# Fitting a nanobody to a flavin reductase-like protein

This site on a bacterial flavin reductase-like domain-containing protein mixed acidic side chains, exposed backbone and hydrophobic loop residues. A binder had to cover the nonpolar surface while compensating polar groups for the water it displaced. All structures and binding effects described here came from computational prediction, and none was measured in a laboratory.

Target sequence: MDGEIQAARREVSQPQQMPQLPGSPKELEGVEQALLALSYGVHVIGSRSSDGTLNAMLADWVMQVSFKPRLIAVAIENDARTLRFIRETNAFTVNLLHEKDGPEIARKVVMPSEGSKVRGRSEEAAAKVIDKLAEIPYGLHKSGCPVLDKGLGWIACQAEQFFPAGDHTIVVGRCVEGERLRPGEMLIERDLGWEYGG

Starting nanobody (VHH): QVQLVESGGGLVQAGGSLRLSCTASGRISHRSIMAWFRQAPGKEREFLATVFLGSGITYYMDSVKGRFTISRDKGKNTVYLQMDSLKPEDTAVYYCTAQPIFGQGTEYWGQGTQVTVSS

Structure prediction before any mutation:
Amino acid sequence: MDGEIQAARREVSQPQQMPQLPGSPKELEGVEQALLALSYGVHVIGSRSSDGTLNAMLADWVMQVSFKPRLIAVAIENDARTLRFIRETNAFTVNLLHEKDGPEIARKVVMPSEGSKVRGRSEEAAAKVIDKLAEIPYGLHKSGCPVLDKGLGWIACQAEQFFPAGDHTIVVGRCVEGERLRPGEMLIERDLGWEYGG
Amino acid sequence: QVQLVESGGGLVQAGGSLRLSCTASGRISHRSIMAWFRQAPGKEREFLATVFLGSGITYYMDSVKGRFTISRDKGKNTVYLQMDSLKPEDTAVYYCTAQPIFGQGTEYWGQGTQVTVSS
Repeated sequence: MDGEIQAARREVSQPQQMPQLPGSPKELEGVEQALLALSYGVHVIGSRSSDGTLNAMLADWVMQVSFKPRLIAVAIENDARTLRFIRETNAFTVNLLHEKDGPEIARKVVMPSEGSKVRGRSEEAAAKVIDKLAEIPYGLHKSGCPVLDKGLGWIACQAEQFFPAGDHTIVVGRCVEGERLRPGEMLIERDLGWEYGG
Repeated sequence: QVQLVESGGGLVQAGGSLRLSCTASGRISHRSIMAWFRQAPGKEREFLATVFLGSGITYYMDSVKGRFTISRDKGKNTVYLQMDSLKPEDTAVYYCTAQPIFGQGTEYWGQGTQVTVSS
């Protein structure tokens, strides 16, 4: 009988301690410069609140993170209206901007809208809400989220997980429906010249 | 935490000029825009002009294009609205705002500065 071998278990080494935080302002400037070299597509995230209010958010921090199932990740600021809407309804759309008409769409999403067209329950809500869709043609996906009429394509997503990431939350959504609308290339951030990450 | 403070409002005769300033306390990311709005008595708040803080690119509504110029002090937390050829219908409270280009973080609003254009 082979006695129970409390086999020479290799002692599992402790994970290496995380590096110290960056030091001087000059070292942080180097990180910022390197981060500016990252390339991103330009997207519009469509969402809907539980009371039916629509929103659109220009986004560059979007990436596919799985093939099976198909998952997409979007990093959204913690105090963003879009994040609140996604938490309420677990639905959003990713609208891929086209190189040709995308710059105009991006500008209209970023620009504060004229007047108030959003119906809120309070005067404060109405006064603070900017209608990001006022001059952008769109339809509604069956989730109630806006899908832009124009662009390279769109993906309807069901939010599955939310991961804290500093001053952002990474929303992981399952891709449940989508369409490539036309040939051509996606608008990329560098072509806008609006710059800056980090 | 950013606080926006507008200044430079006042009374001016039609055809005159006025320069508004908006200074932010605290740091505003280069990934942001700053913009001017106005609200006349009994009317809804109206977008006027914006500047992209990183690039300096500007955009104007047609109602003010050619008469108003938005600008920024590169390296400082200040934007300006130069208003020329003023008309009585430009009478309003003028507000400065700041918000990110990508994502929708906190939108910051100033308390406003009154501009009155007399005929």

Numbering ran sequentially along each chain, with no antibody scheme. Each variant carried mutations in the binder and was compared with the baseline, the best design up to that point.

## 1. F102L, Q104E, T106A

In CDR3, F102 lay against target L58, A59, D60 and E189, Q104 hydrogen-bonded to target N55, A56 and R81, and T106 bonded to target D79. Following these mutations, predicted binding was reduced.

The binder shifted. L102 and E104 still found partners, but A106 had none. Losing the threonine hydroxyl may have contributed, though its effect was not isolated.

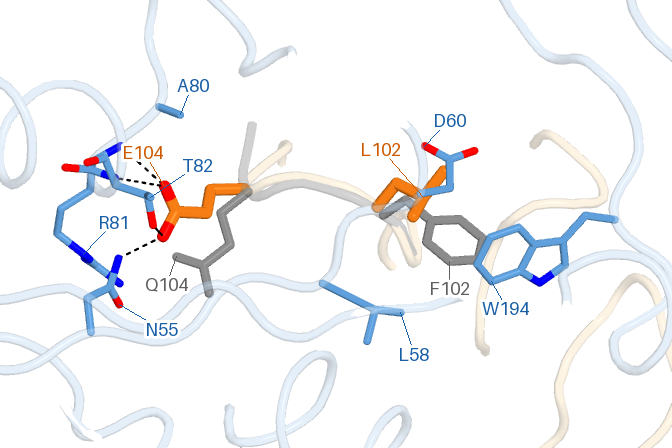
Q104E and F102L are shown with old side chains in gray, new ones in orange, and target residues including N55, L58 and T82 in blue. These views use one predicted model apiece and draw its polar contacts as dashes; a bond that most other predictions lack is treated as absent in the text.

## 2. F52L, I57N, G103Q, G105L

In CDR2, F52 covered target V110, M111 and W194, while I57 grazed target G193 and W194. The backbones of CDR3 residues G103 and G105 bonded to target L58 and E77, respectively. The predicted outcome was a steep decline in binding.

No reliable pose emerged, so contacts could not explain the loss.

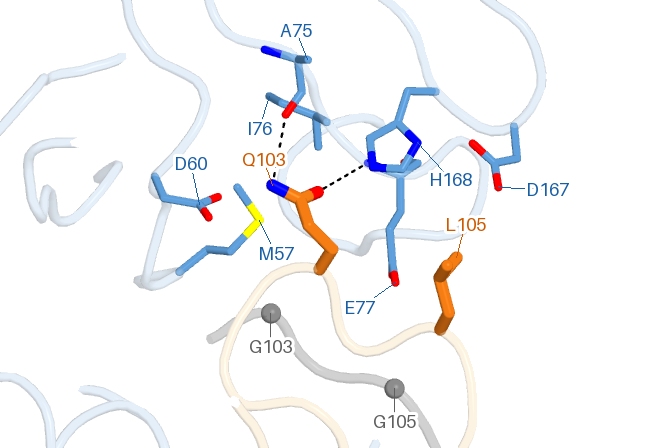
G103Q and G105L are shown with target M57, D60 and E77.

## 3. I33M

I33 in CDR1 made only glancing contact with target V110 and P112. Due to I33M, the modelled interaction was reinforced, and the mutation was kept.

M33 also brushed target M111, and binder Q104 gained a hydrogen bond to the target's T82 backbone. The longer, unbranched methionine may have followed this nonpolar surface more easily.

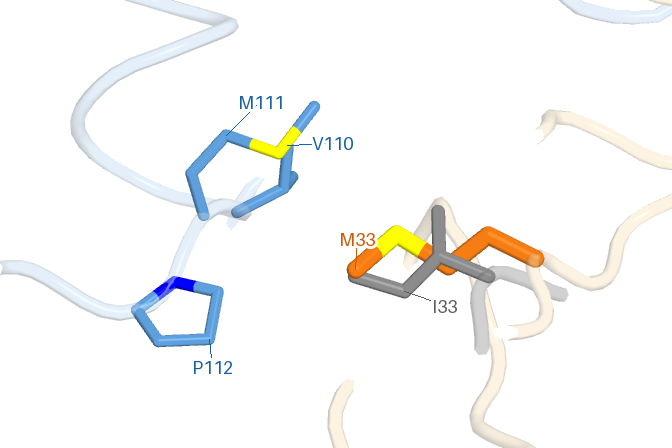
I33M is shown beside target V110, M111 and P112.

## 4. S55V, F102K, Q104W

S55 in CDR2 hydrogen-bonded to the backbone of target W194. F102 rested on target L58 through D60, and Q104 bonded to target N55, A56 and T82. This variant was predicted to perform far worse than the baseline.

It could not be placed with confidence. A lost hydroxyl, a charge replacing a ring and added bulk were all possible causes.

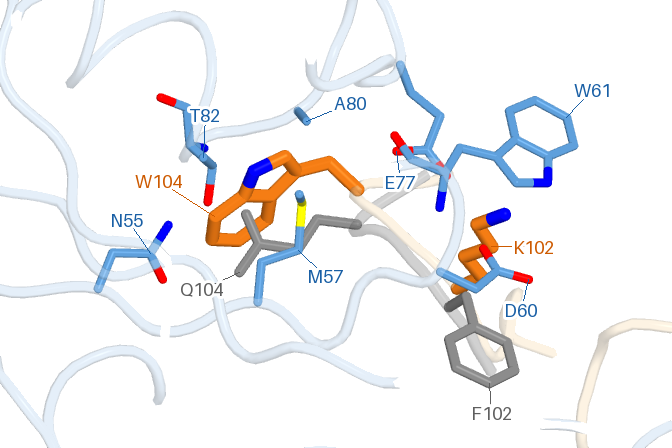
Q104W and F102K are laid onto the earlier design's pose, near target N55, M57 and D60.

## 5. H30N, R31H, Q99V

In CDR1, H30 touched target L36, and R31 formed salt bridges with target D60, E189 and E195. Q99 in CDR3 bonded to the target's V110 backbone. Following the mutations, computed binding was sharply reduced.

The pose was uncertain. Histidine would probably replace arginine's charge poorly, and valine's side chain cannot hydrogen-bond, but neither was tested alone.

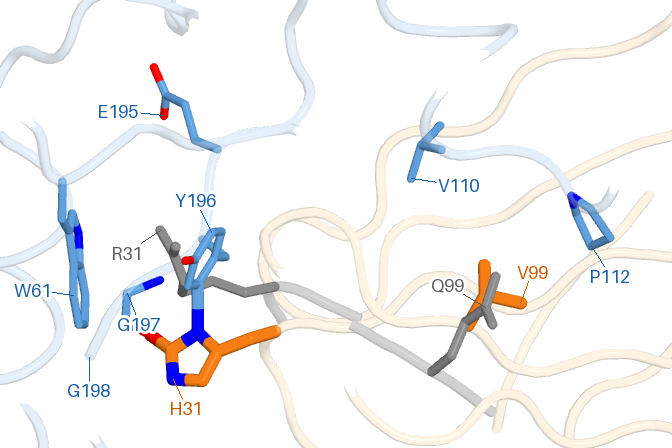
R31H and Q99V are shown with target W61, V110 and E195.

## 6. Y59E, G103N, E107Q

Y59 in CDR2 contacted target R107, M111 and W194. In CDR3, G103 paired backbones with target L58, and E107 had no stable partner. The outcome was an improvement in predicted binding, and all three mutations were carried forward.

In a shifted pose, N103 kept the backbone pairing and added a hydrogen bond to target D60. Q107 bonded to the target's S113 backbone, while E59 retained target M111. Neutral amides plausibly suited this acidic surface, although the shift complicated attribution.

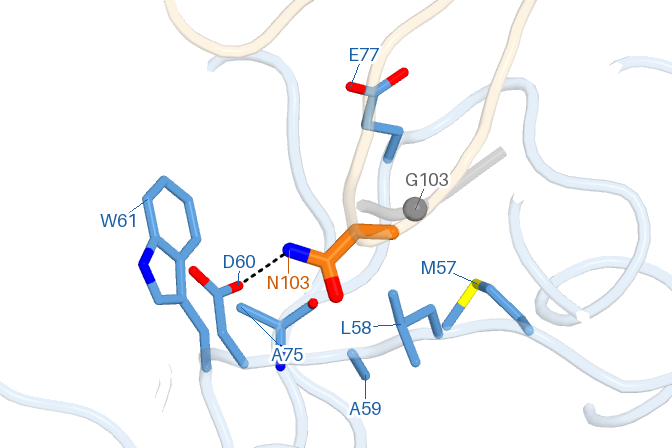
G103N is shown among target L58, A59, D60 and W61.

## 7. H30S, S32Y, Q99K, Q104D

Binder H30 leaned on target L36, and S32 lacked a steady contact. Q99 bonded to the target's V110 backbone, and Q104 to target K132. With these mutations, the predicted interaction was reinforced, making this the baseline.

D104 hydrogen-bonded to target N55, R81 and T82, suggesting a good setting for a short carboxylate. K99 preserved the backbone bond, S30 and Y32 touched little, and binder E59 gained a salt bridge with target R107. No single mutation could be credited.

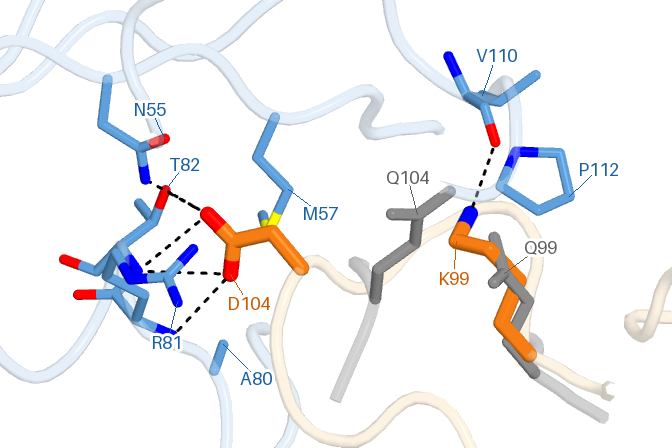
Q104D and Q99K are shown with target N55, R81, T82 and V110.

## 8. S30A, R31I, F102Y

Binder S30 skimmed the surface, R31 paired with target D60 and E195, and F102 covered target L58 through D60. The variant was expected to bind far worse than the baseline.

No dependable pose was found. Removing a positive charge or burying a new hydroxyl could each have been costly.

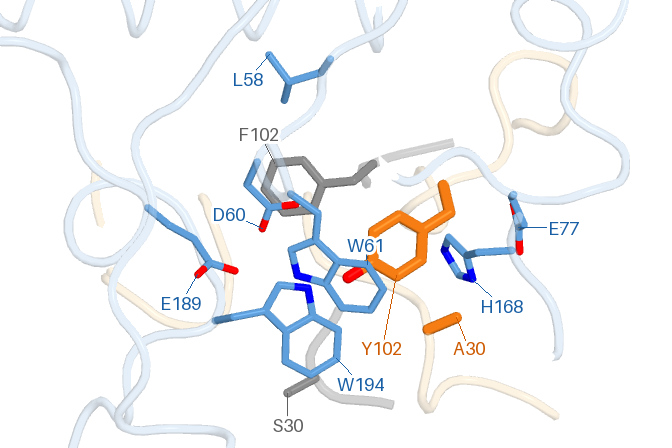
F102Y and S30A are shown with target L58, D60, E189 and W194.

## 9. P100R, D104S

In CDR3, P100 scarcely reached target E77, while D104 bonded to target N55, R81 and T82. Following both mutations, predicted binding was enhanced, and both were retained.

R100 formed a salt bridge with target E77 and a hydrogen bond with target H168. S104 also bonded to target E77, and binder N103 engaged target L58 and D60. A more positive loop probably complemented the nearby acids better.

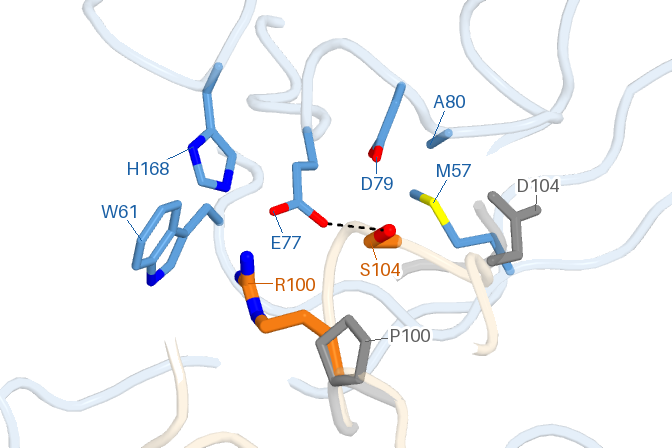
D104S and P100R are shown near target E77 and H168, with the old binder laid onto the new pose.

## 10. F52P, K99H

Binder F52 spanned target V110 and W194, and K99 contacted target V110 and P112. The computed outcome was a large decline in binding.

H99 preserved lysine's contacts, but P52 made no lasting contact, and binder S55 lost its backbone pairing with target W194. This pointed toward proline disrupting CDR2, without proving it.

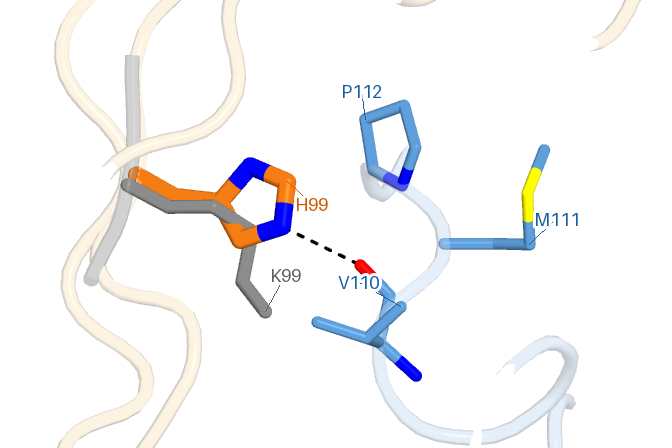
K99H is shown beside target V110, M111 and P112.

## 11. S30T, F52L, R100H, F102A

Binder S30 was peripheral, F52 touched target V110 and W194, R100 held target E77 and H168, and F102 lay across target L58 through D60. Due to these mutations, the modelled interaction was undermined.

L52 kept only target W194, H100 lost the salt bridge, and A102 touched only target Y196. A new bond from T30 to the target's G197 backbone apparently could not offset the losses.

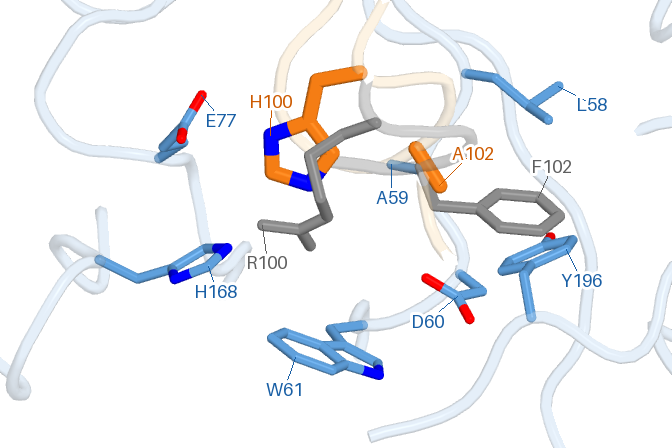
F102A and R100H are shown with target L58, E77, H168 and Y196.

## 12. T97G, N103D

T97, at the base of CDR3, lightly touched target P112. N103 hydrogen-bonded to target L58, D60, W61 and E77. This form was predicted to perform far worse than the baseline.

D103 kept the backbone pairings and bonded to target H168, but placed its negative charge near target D60. Repulsion was a likely cause, although G97, now without a stable contact, might also have loosened the loop.

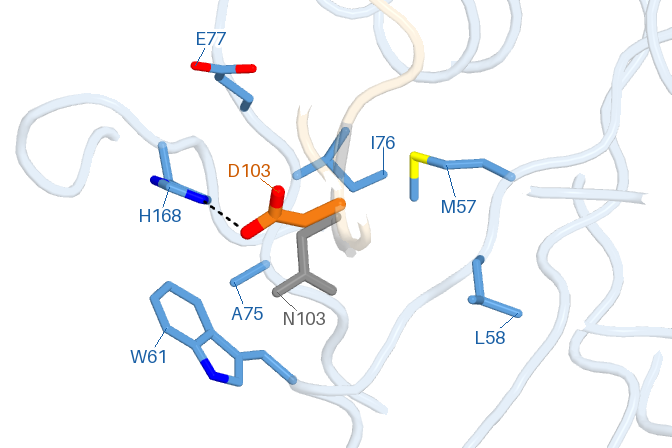
N103D is shown with target L58, W61, E77 and H168.

## 13. R27Q, Y32K, I101T, F102L

In CDR1, R27 formed salt bridges with target E77 and D167, and Y32 grazed target E77. In CDR3, I101 sat against target V110 and W194, and F102 against target L58 through D60. Following these mutations, predicted binding was greatly reduced.

The pose moved, Q27 disengaged, and K32 only brushed target W194. T101 bonded to target E77, while L102 took over isoleucine's former partners. Lost charge pairing and rearranged packing probably both mattered.

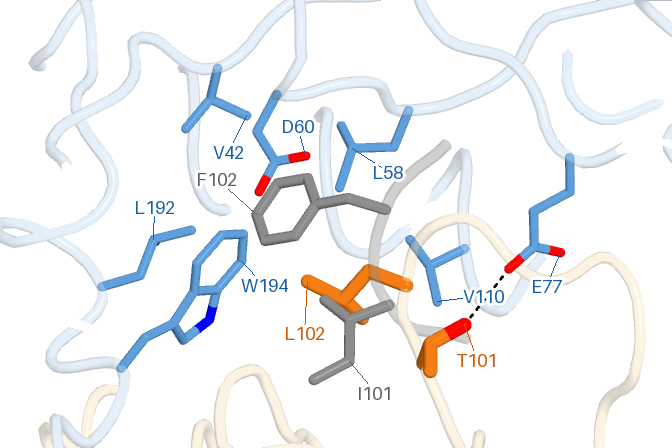
F102L and I101T are shown with target L58, E77, V110 and W194.

## 14. S55R

Binder S55 used both its backbone and its hydroxyl to bond to the backbone of target W194. The outcome of S55R was a decline in predicted binding.

R55 kept the backbone pairing and lay against target G193 and Y196, but the side-chain hydrogen bond disappeared. The small hydroxyl seemed to be worth more than the added packing.

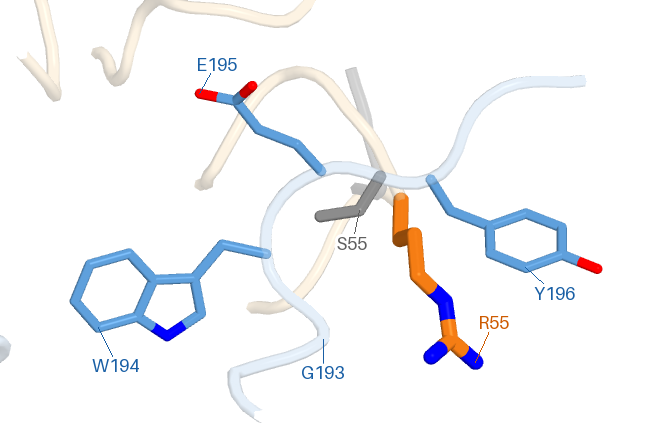
S55R is shown along target G193, W194, E195 and Y196.

## 15. S104T

Binder S104 touched and hydrogen-bonded to target E77. With S104T, the predicted interaction was essentially undisturbed, and the baseline kept serine.

T104 made the same contacts, suggesting room for a methyl group but little benefit from it.

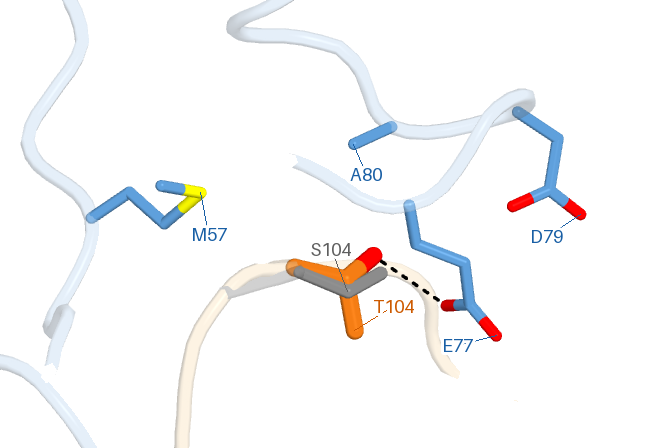
S104T is shown with target M57, E77, D79 and A80.

## The resulting design and what the predictions favored

Variant 9 was the best overall, with predicted binding far better than that of the starting nanobody. It carried H30S, S32Y, I33M, Y59E, Q99K, P100R, G103N, Q104S and E107Q.

Final sequence: QVQLVESGGGLVQAGGSLRLSCTASGRISSRYMMAWFRQAPGKEREFLATVFLGSGITEYMDSVKGRFTISRDKGKNTVYLQMDSLKPEDTAVYYCTAKRIFNSGTQYWGQGTQVTVSS

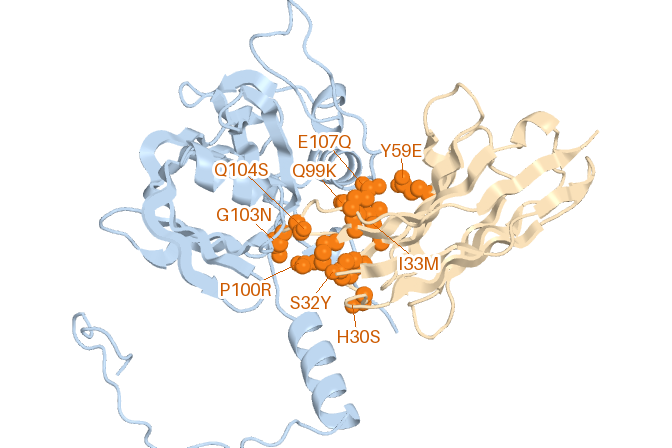
The final complex is shown with the target in pale blue, the binder in pale orange, and side chains differing from the start as orange spheres.

The predictions favored hydrophobic cover for target V110, P112 and W194, supplied by binder M33, F52 and I101, with binder F102 over target L58 through D60. Every variant replacing either phenylalanine fared worse, though always alongside other mutations. Only I33M was an isolated gain.

Around the target's acids, the models preferred positive or neutral hydrogen-bonding groups: binder R27 and R100 at target E77, binder R31 at target E195, and binder N103 at target D60. Charge preferences were local, since binder E59 paired with target R107. Binder position 55 favored serine against the target's backbone, while position 104 accepted serine or threonine.

The changes to avoid, on these predictions, were replacing the binder's rings at 52 and 102, removing its interface arginines, enlarging position 55, and placing a carboxylate at 103 beside target D60.